# Designing a minibinder against a bacterial thioredoxin

The target is a thioredoxin from Hyphomicrobiales, a member of a protein family known for thiol–disulfide exchange.

Target sequence: MTEKRRVVCPNCDSINAVPTDRPAEAAKCGRCHAKLFQGFPIDLSSERLERHVANSDIPIVVDFWAPWCGPCRAMGPIYAQTTKSIEPRVRFAKVNVDENPQAAARYSIQGIPALVAFREGKVVARQAGLTDAQALRGWVERLAA

The site combines loops with parts of neighboring helices. A 64-residue minibinder meets it mainly through its first helix.

Starting binder sequence: SLSEDEKEFLLLYRLRFNTRRAMYPGKIAEEIIDELYEDLKKRYPNLDSERLRRNFLKRELAKQ

The two are predicted to dock like this:
């Protein structure tokens, strides 16, 4: 029996059933034909974040950031590299808190950069502050296991 | 009670303040609050931003 996992399209938010017995790296959205895993973090609004969290069967990690935040900009390349190495096991997203204050309020973000991990629609882990590449990978690998 | 814009102003003030305090531990609360005020005032030109700033500063000083 082929198991499937719901994966939310990074482009149009459509829900896609992706078989677990096949490589997901080349999977495309049935609605808009975008690759479901593009190898870089996706930018989400507060509204889209809630749709992705509610409808994803894979874990989601969110980097809460803002353009004025120096440590956030320093973390960007580290976060992008981690995304490239771990997708499709985890969805990596970014939320700009200046553009999306409601998301920051909803998840009680007290300062940035901040990472929040979701599994099955619930927050399962948090990491405050700048981290290095090894620590970030370890933290995400524990979520993906 | 606070309007939605006032809640957003204070949320962003708190986020920016906490982030800057972590980045610059040698700066005192008043310096950071003053540095952040002008941008937030411009973003919300129709609020009583000075009252909101005073309340924010009072709360932060009470923690020291």
């Amino acid at each position: 029996m082929t198991e499937k996992r719901r994966v939310v399209c990074p482009n149009c938010d459509s829900i896609n059933a992706v078989p677990t017995d096949r490589p997901a790296e080349a999977a495309k959205c049935g609605r808009c034909h975008a690759k479901l895993f593009q190898g870089f973090p996706i930018d989400l609004s507060s509204e889209r974040l809630e749709r992705h969290v509610a409808n994803s069967d894979i874990p989601i990690v969110v980097d809460f950031w803002a353009p004025w935040c120096g440590p956030c900009r320093a973390m960007g390349p580290i976060y992008a590299q981690t995304t490239k190495s771990i997708e499709p096991r985890v969805r990596f997203a970014k939320v700009n808190v200046d553009e999306n204050p409601q998301a920051a309020a909803r998840y009680s973000i007290q300062g940035i950069p901040a990472l929040v991990a979701f599994r099955e629609g619930k927050v399962v882990a948090r990491q405050a502050g700048l981290t290095d590449a090894q620590a970030l990978r370890g933290w995400v690998e524990r979520l993906a296991a | 009670s606070l309007s939605e814009d006032e809640k957003e102003f204070l949320l962003l003030y708190r986020l920016r303040f906490n982030t800057r305090r972590a980045m610059y531990p040698g700066k005192i609360a008043e310096e950071i609050i003053d540095e952040l005020y002008e941008d937030l005032k411009k973003r919300y030109p129709n609020l009583d931003s000075e009252r909101l700033r005073r309340n924010f500063l009072k709360r932060e000083l009470a923690k020291q």

The target's loops contribute W68, C69, V97, D98 and the stretch from S108 to I112, while its helices contribute G70, P71, P101, Q102, A104 and A105. All structures and outcomes here are computed, not measured. Each mutant is compared with its parent, the best design up to that point.

## 1. N18L

How does the N18L mutant bind compared with the starting design?

It is predicted to bind about as well. In the binder's first helix, N18 rests against target Q110 and hydrogen-bonds to its backbone. Leucine cannot make that bond and only grazes Q110, but binder R14 takes up both roles, which may compensate. Binder T19 also loses its hydrogen bond to the backbone of target I112. The starting design remains the parent.

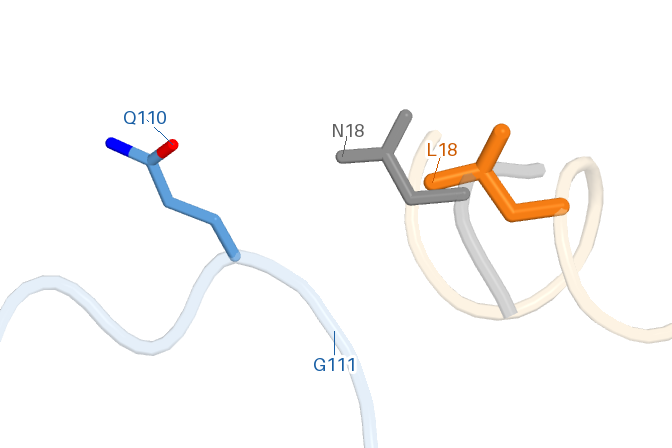
N18L beside target Q110 and G111, with the old side chain gray, the new one orange and target residues blue. Each close-up shows one of several predicted models, with close polar atoms joined by dashes; some don't hold up in repeat predictions, and the text doesn't count them.

## 2. L15M/R16L

Would L15M/R16L hurt binding?

Yes, it is predicted to hurt. Both positions lie in the first helix, where L15 nestles against target V97, I109, Q110 and G111, and R16 lies against W68 while forming a salt bridge with D98. Methionine is more flexible than leucine, and leucine at 16 cannot pair with an acid. Either could matter, but the mutant has no reliable modelled placement. Neither change is kept.

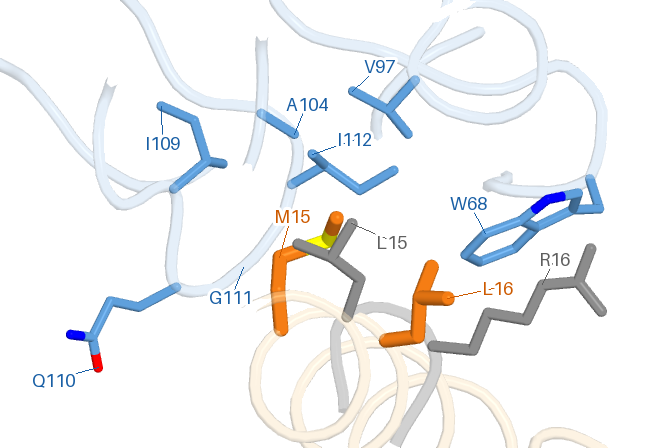
L15M/R16L near target W68, V97 and I109 to I112.

## 3. E8Y/R16L/N18A

Gain, loss or no change from E8Y/R16L/N18A?

A predicted loss. The mutant replaces E8, which touches target P101 from the first helix, and removes the polar groups that engage target D98 and Q110. Its position on the target is uncertain, and the three effects cannot be separated. The parent stays.

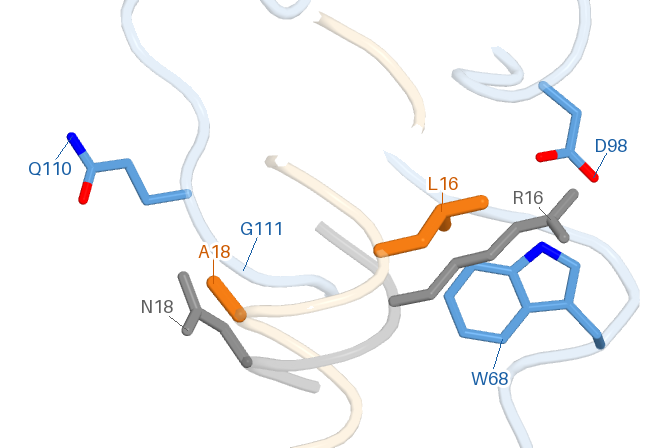
R16L and N18A with target W68, D98, Q110 and G111.

## 4. L15Q

How does the L15Q mutant compare with the parent?

It is expected to bind more weakly. Glutamine puts a polar amide where leucine met target V97 and I109. No dependable complex emerges, but this lone change suggests that position 15 needs a nonpolar side chain, since burying an amide without hydrogen-bond partners is costly. Leucine is retained.

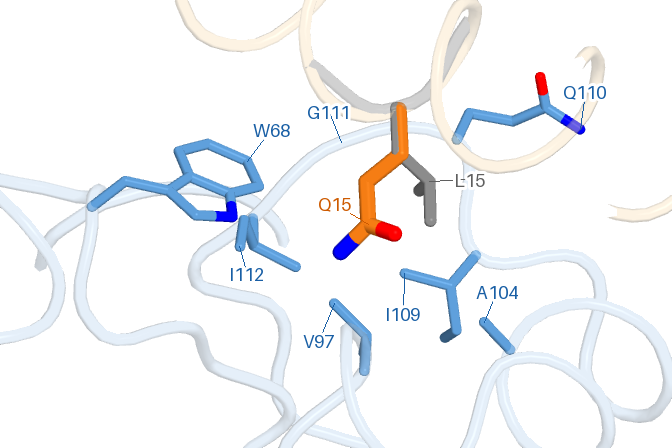
L15Q laid onto the parent's pose, among target W68, V97 and I109 to I112.

## 5. L15F/R16N

Would L15F/R16N weaken the binder's hold?

Yes, according to the prediction. Phenylalanine may be too bulky for the space beside target V97 and I109, while asparagine lacks the reach and charge that R16 brings to W68 and D98. Without a trustworthy model of the complex, both explanations are tentative. The parent is unchanged.

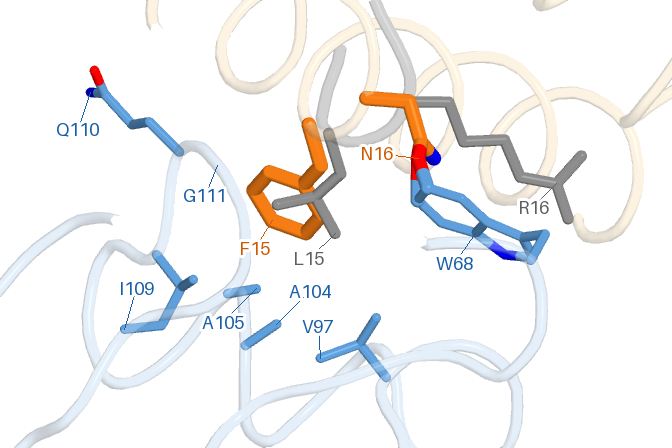
L15F/R16N near target W68, V97, A104 and I109.

## 6. L15F/R16L

Gain, loss or no change from L15F/R16L?

A computed loss, again without a well-defined placement. F15 has now fared poorly beside both a polar and a nonpolar residue at 16. That fits crowding by the ring, although both mutants also give up R16, so the cause stays open. The pair is set aside.

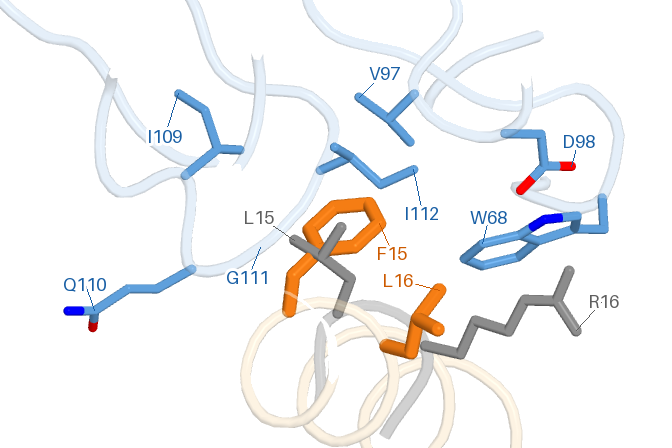
L15F/R16L near target W68, V97, D98 and I109.

## 7. L15W/R43N

How does the L15W/R43N mutant bind relative to the parent?

Its predicted binding is weaker. Tryptophan demands still more room at 15, and asparagine may be too short to replace the hydrogen bond from R43, in the binder's second helix, to the backbone of target D98. The modelled arrangement is too uncertain to check either idea, and the parent stands.

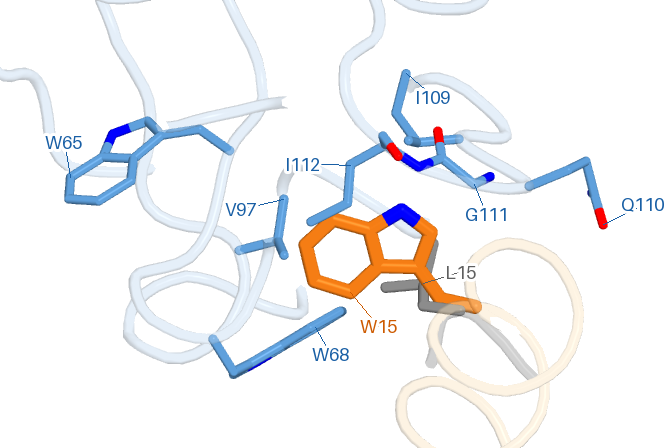
L15W superimposed on the parent's pose, with target W65, W68, V97 and I109.

## 8. E8F/L15M/N18Q

Would E8F/L15M/N18Q hurt binding?

Yes, it is expected to. An aromatic ring replaces the acid beside target P101, a flexible chain replaces leucine beside V97, and the amide facing Q110 moves outward by one carbon. The new contacts cannot be assigned reliably. L15M has appeared in two unfavorable mutants, though never alone. None of these changes is kept.

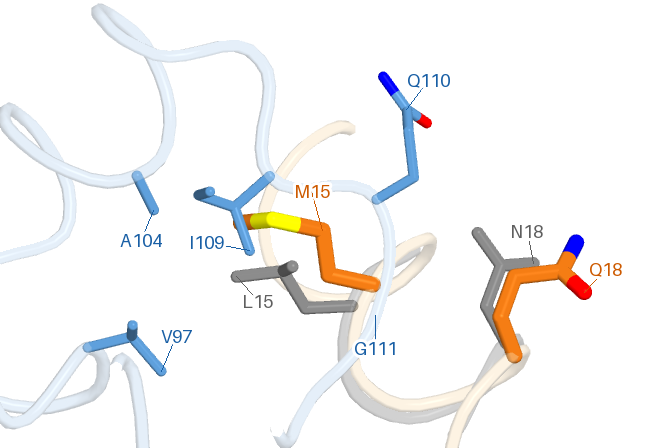
L15M and N18Q overlaid on the parent's pose, near target V97, I109 and Q110.

## 9. L11A/N18Y/R43K

Gain, loss or no change from L11A/N18Y/R43K?

A loss is predicted. Alanine trims the first-helix leucine that covers target P101 and A105, while the other changes replace the hydrogen-bond partners of the Q110 and D98 backbones. No convincing bound structure results, and no single change can be blamed. The starting design is still the parent.

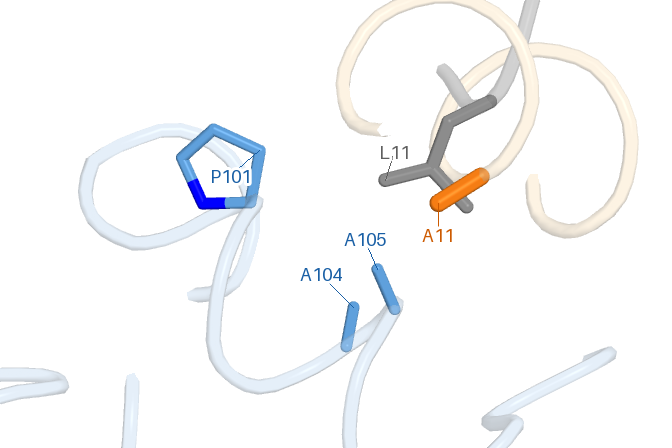
L11A facing target P101, A104 and A105.

## 10. L36K

How does the L36K mutant compare with the parent?

It is predicted to bind more tightly. Position 36 lies in the binder's second helix, and neither side chain touches the target consistently in this comparison. Binder L11 gains contact with target A104, but the contacts do not clearly explain the improvement. L36K is carried forward.

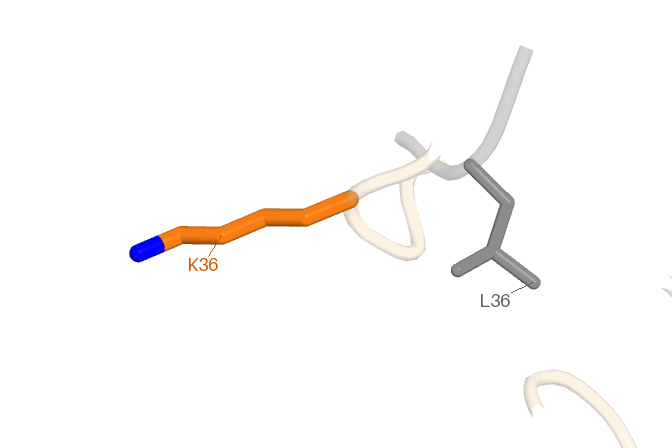
L36K, with no target residue near enough to be drawn.

## 11. L15V/N18Q/T19V

Would L15V/N18Q/T19V weaken binding?

Yes, and the predicted loss is large. In the first helix, T19 touches target W68 and I112 and hydrogen-bonds to the I112 backbone. Valine has a similar shape but no hydroxyl. The mutant also shortens the nonpolar side chain at 15 and lengthens the amide facing target Q110. Disturbing these neighboring attachments together may be too much, though the resulting geometry is unclear. The L36K parent stays.

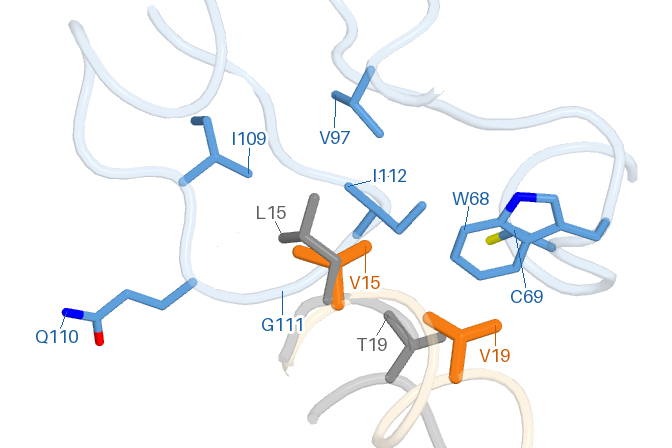
L15V and T19V near target W68, V97, I109 and I112.

## 12. L15I

Gain, loss or no change from L15I?

A predicted gain. Isoleucine keeps the parent's contacts with target W68, V97, I109 and G111, and trades Q110 for the nonpolar I112. Elsewhere, binder L12 reaches target D98, and R43 forms a salt bridge with target E99. Isoleucine matches leucine in size but branches closer to the backbone, so a better fit of shape is the likely explanation. L15I joins L36K in the parent.

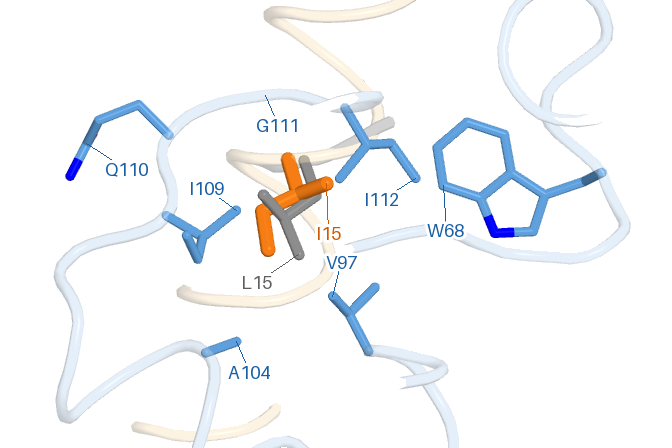
L15I among target W68, V97 and I109 to I112.

## 13. L11A/R16Y

How does the L11A/R16Y mutant bind relative to the parent?

It is predicted to bind far more tightly. Alanine keeps contact with target A105 but releases P101 and A104. Tyrosine stays against target W68 and gives up the salt bridge to D98, and the bridge from R43 to E99 also disappears. Meanwhile, binder E8 gains a hydrogen bond to target Q102, and R14 gains one to the I109 backbone.

An aromatic partner may suit W68, and a smaller residue at 11 may let the helix settle differently, but neither effect is isolated. L11A also appeared in the unfavorable mutant 9, so its context matters. Both changes are carried forward.

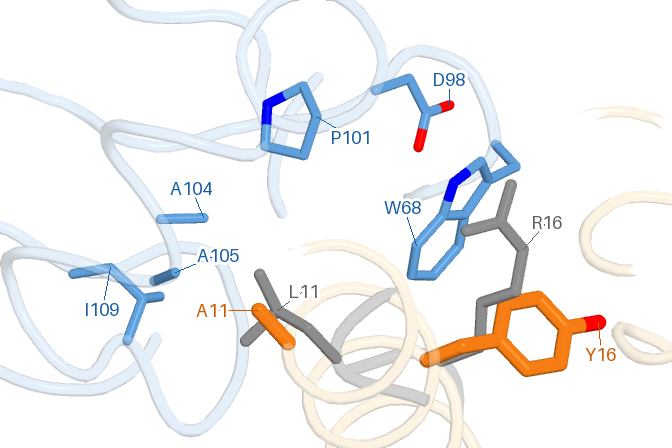
L11A/R16Y with target W68, D98, P101, A104 and A105.

## 14. A11S

Would A11S hurt binding?

Yes, it is predicted to. Serine still touches target A105, but binder R14 loses its hydrogen bond to the I109 backbone. A hydroxyl probably suits this nonpolar patch less well than alanine's methyl group. A11 stays.

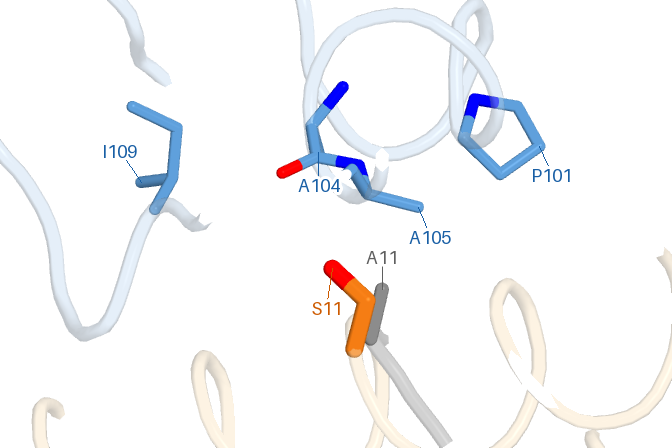
A11S beside target P101, A104, A105 and I109.

## 15. A11V/Y16W/R20Q

Gain, loss or no change from A11V/Y16W/R20Q?

Essentially no change is predicted. Valine reaches target P101 and A104 as well as A105, and tryptophan preserves the aromatic contact with W68. Farther along the first helix, R20 leans on W68, whereas glutamine hardly reaches it. A salt bridge that K36 makes with target D98 in this parent is also lost. The effects may cancel or may each be small, and the parent is retained.

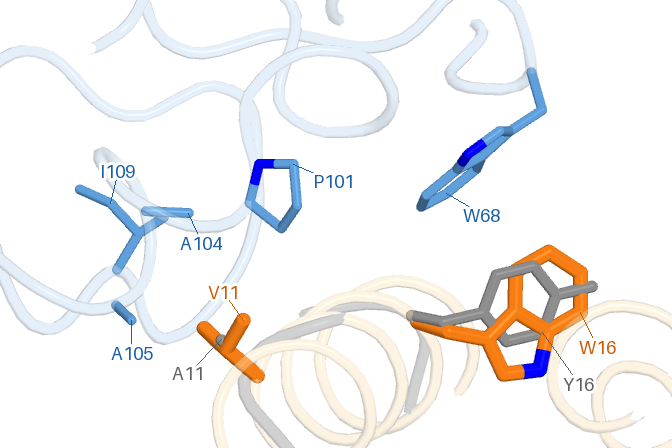
A11V and Y16W with target W68, P101, A104 and A105.

## 16. T19M/R43M

How does the T19M/R43M mutant compare with the parent?

Its computed binding is weaker. M19 lies against target W68, G111 and I112 but lacks threonine's hydrogen bond to the I112 backbone. M43 loses the bond to the D98 backbone and only brushes the target. The hydrogen bonds from binder E8 and R14 vanish too, although Y16 gains one to target D98.

Losing several polar attachments plausibly outweighs the new contacts. The T19 bond alone may not explain it, since mutant 1 lost that bond with little effect. Neither change is kept.

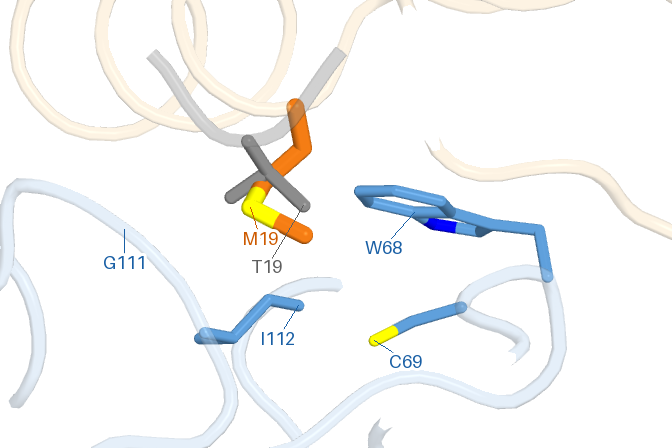
T19M beside target W68, C69, G111 and I112.

## 17. N18Y/R20L/Y44F

Would N18Y/R20L/Y44F hurt binding?

No, it is predicted to help. Y18 rests on target Q110 without asparagine's hydrogen bond, and L20 offers W68 a nonpolar neighbor in place of a charged one. In a binder loop, Y44 only grazes target P101, and F44 makes no lasting contact. Binder K36 exchanges its salt bridge with D98 for contact with W68. Better nonpolar cover of that tryptophan is a reasonable explanation, but no change is tested alone. All three are kept.

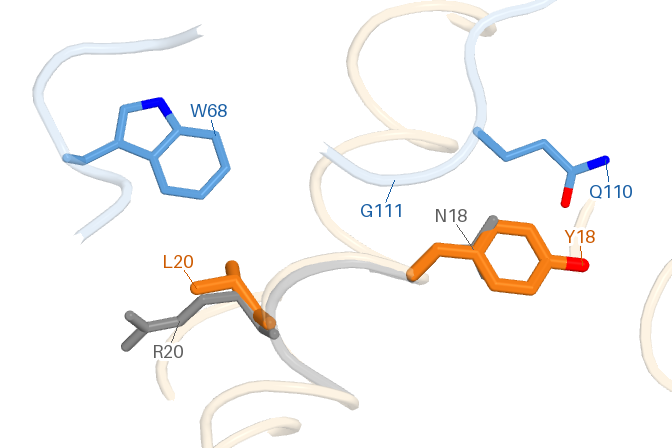
N18Y and R20L with target W68, Q110 and G111.

## What this target wants from a binder

The best design is mutant 17, which carries L11A/L15I/R16Y/N18Y/R20L/L36K/Y44F. It is predicted to bind far more tightly than the starting design, and its interface is modelled with confidence.

Final binder sequence: SLSEDEKEFLALYRIYFYTLRAMYPGKIAEEIIDEKYEDLKKRFPNLDSERLRRNFLKRELAKQ

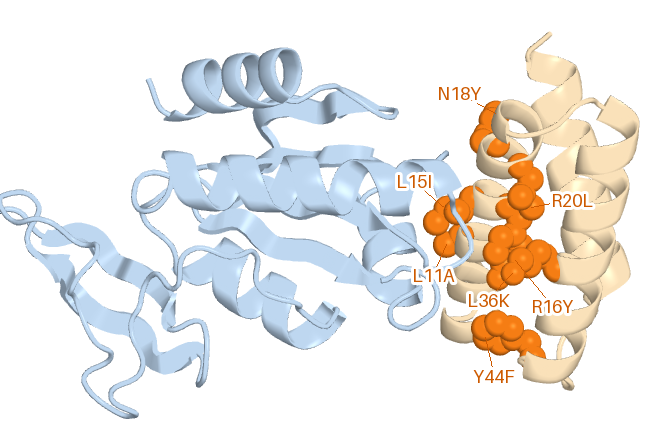
The final complex, with the target pale blue, the binder pale orange and side chains that differ from the start as orange spheres.

The predictions favor a medium-sized, branched, nonpolar side chain at binder position 15, with isoleucine the best tried against target W68, V97, I109 and I112. Around W68, they favor an aromatic residue at 16 and leucine at 20, although both arrived alongside other changes. Lysine is preferred to leucine at 36. Position 11 suits a small nonpolar residue facing target A104 and A105, while Y18 covers Q110, M23 meets P71, and E8 and L12 meet P101.

The favored design also hydrogen-bonds to the target's backbone, from R14 to I109, T19 to I112 and R43 to D98. The original R16 salt bridge and N18 hydrogen bond appear dispensable. The predictions argue against polar side chains at 11 or 15, and against replacing T19 and R43 together with nonpolar residues. Aromatic rings, methionine and valine at 15 also look unpromising, though that evidence comes only from combined changes.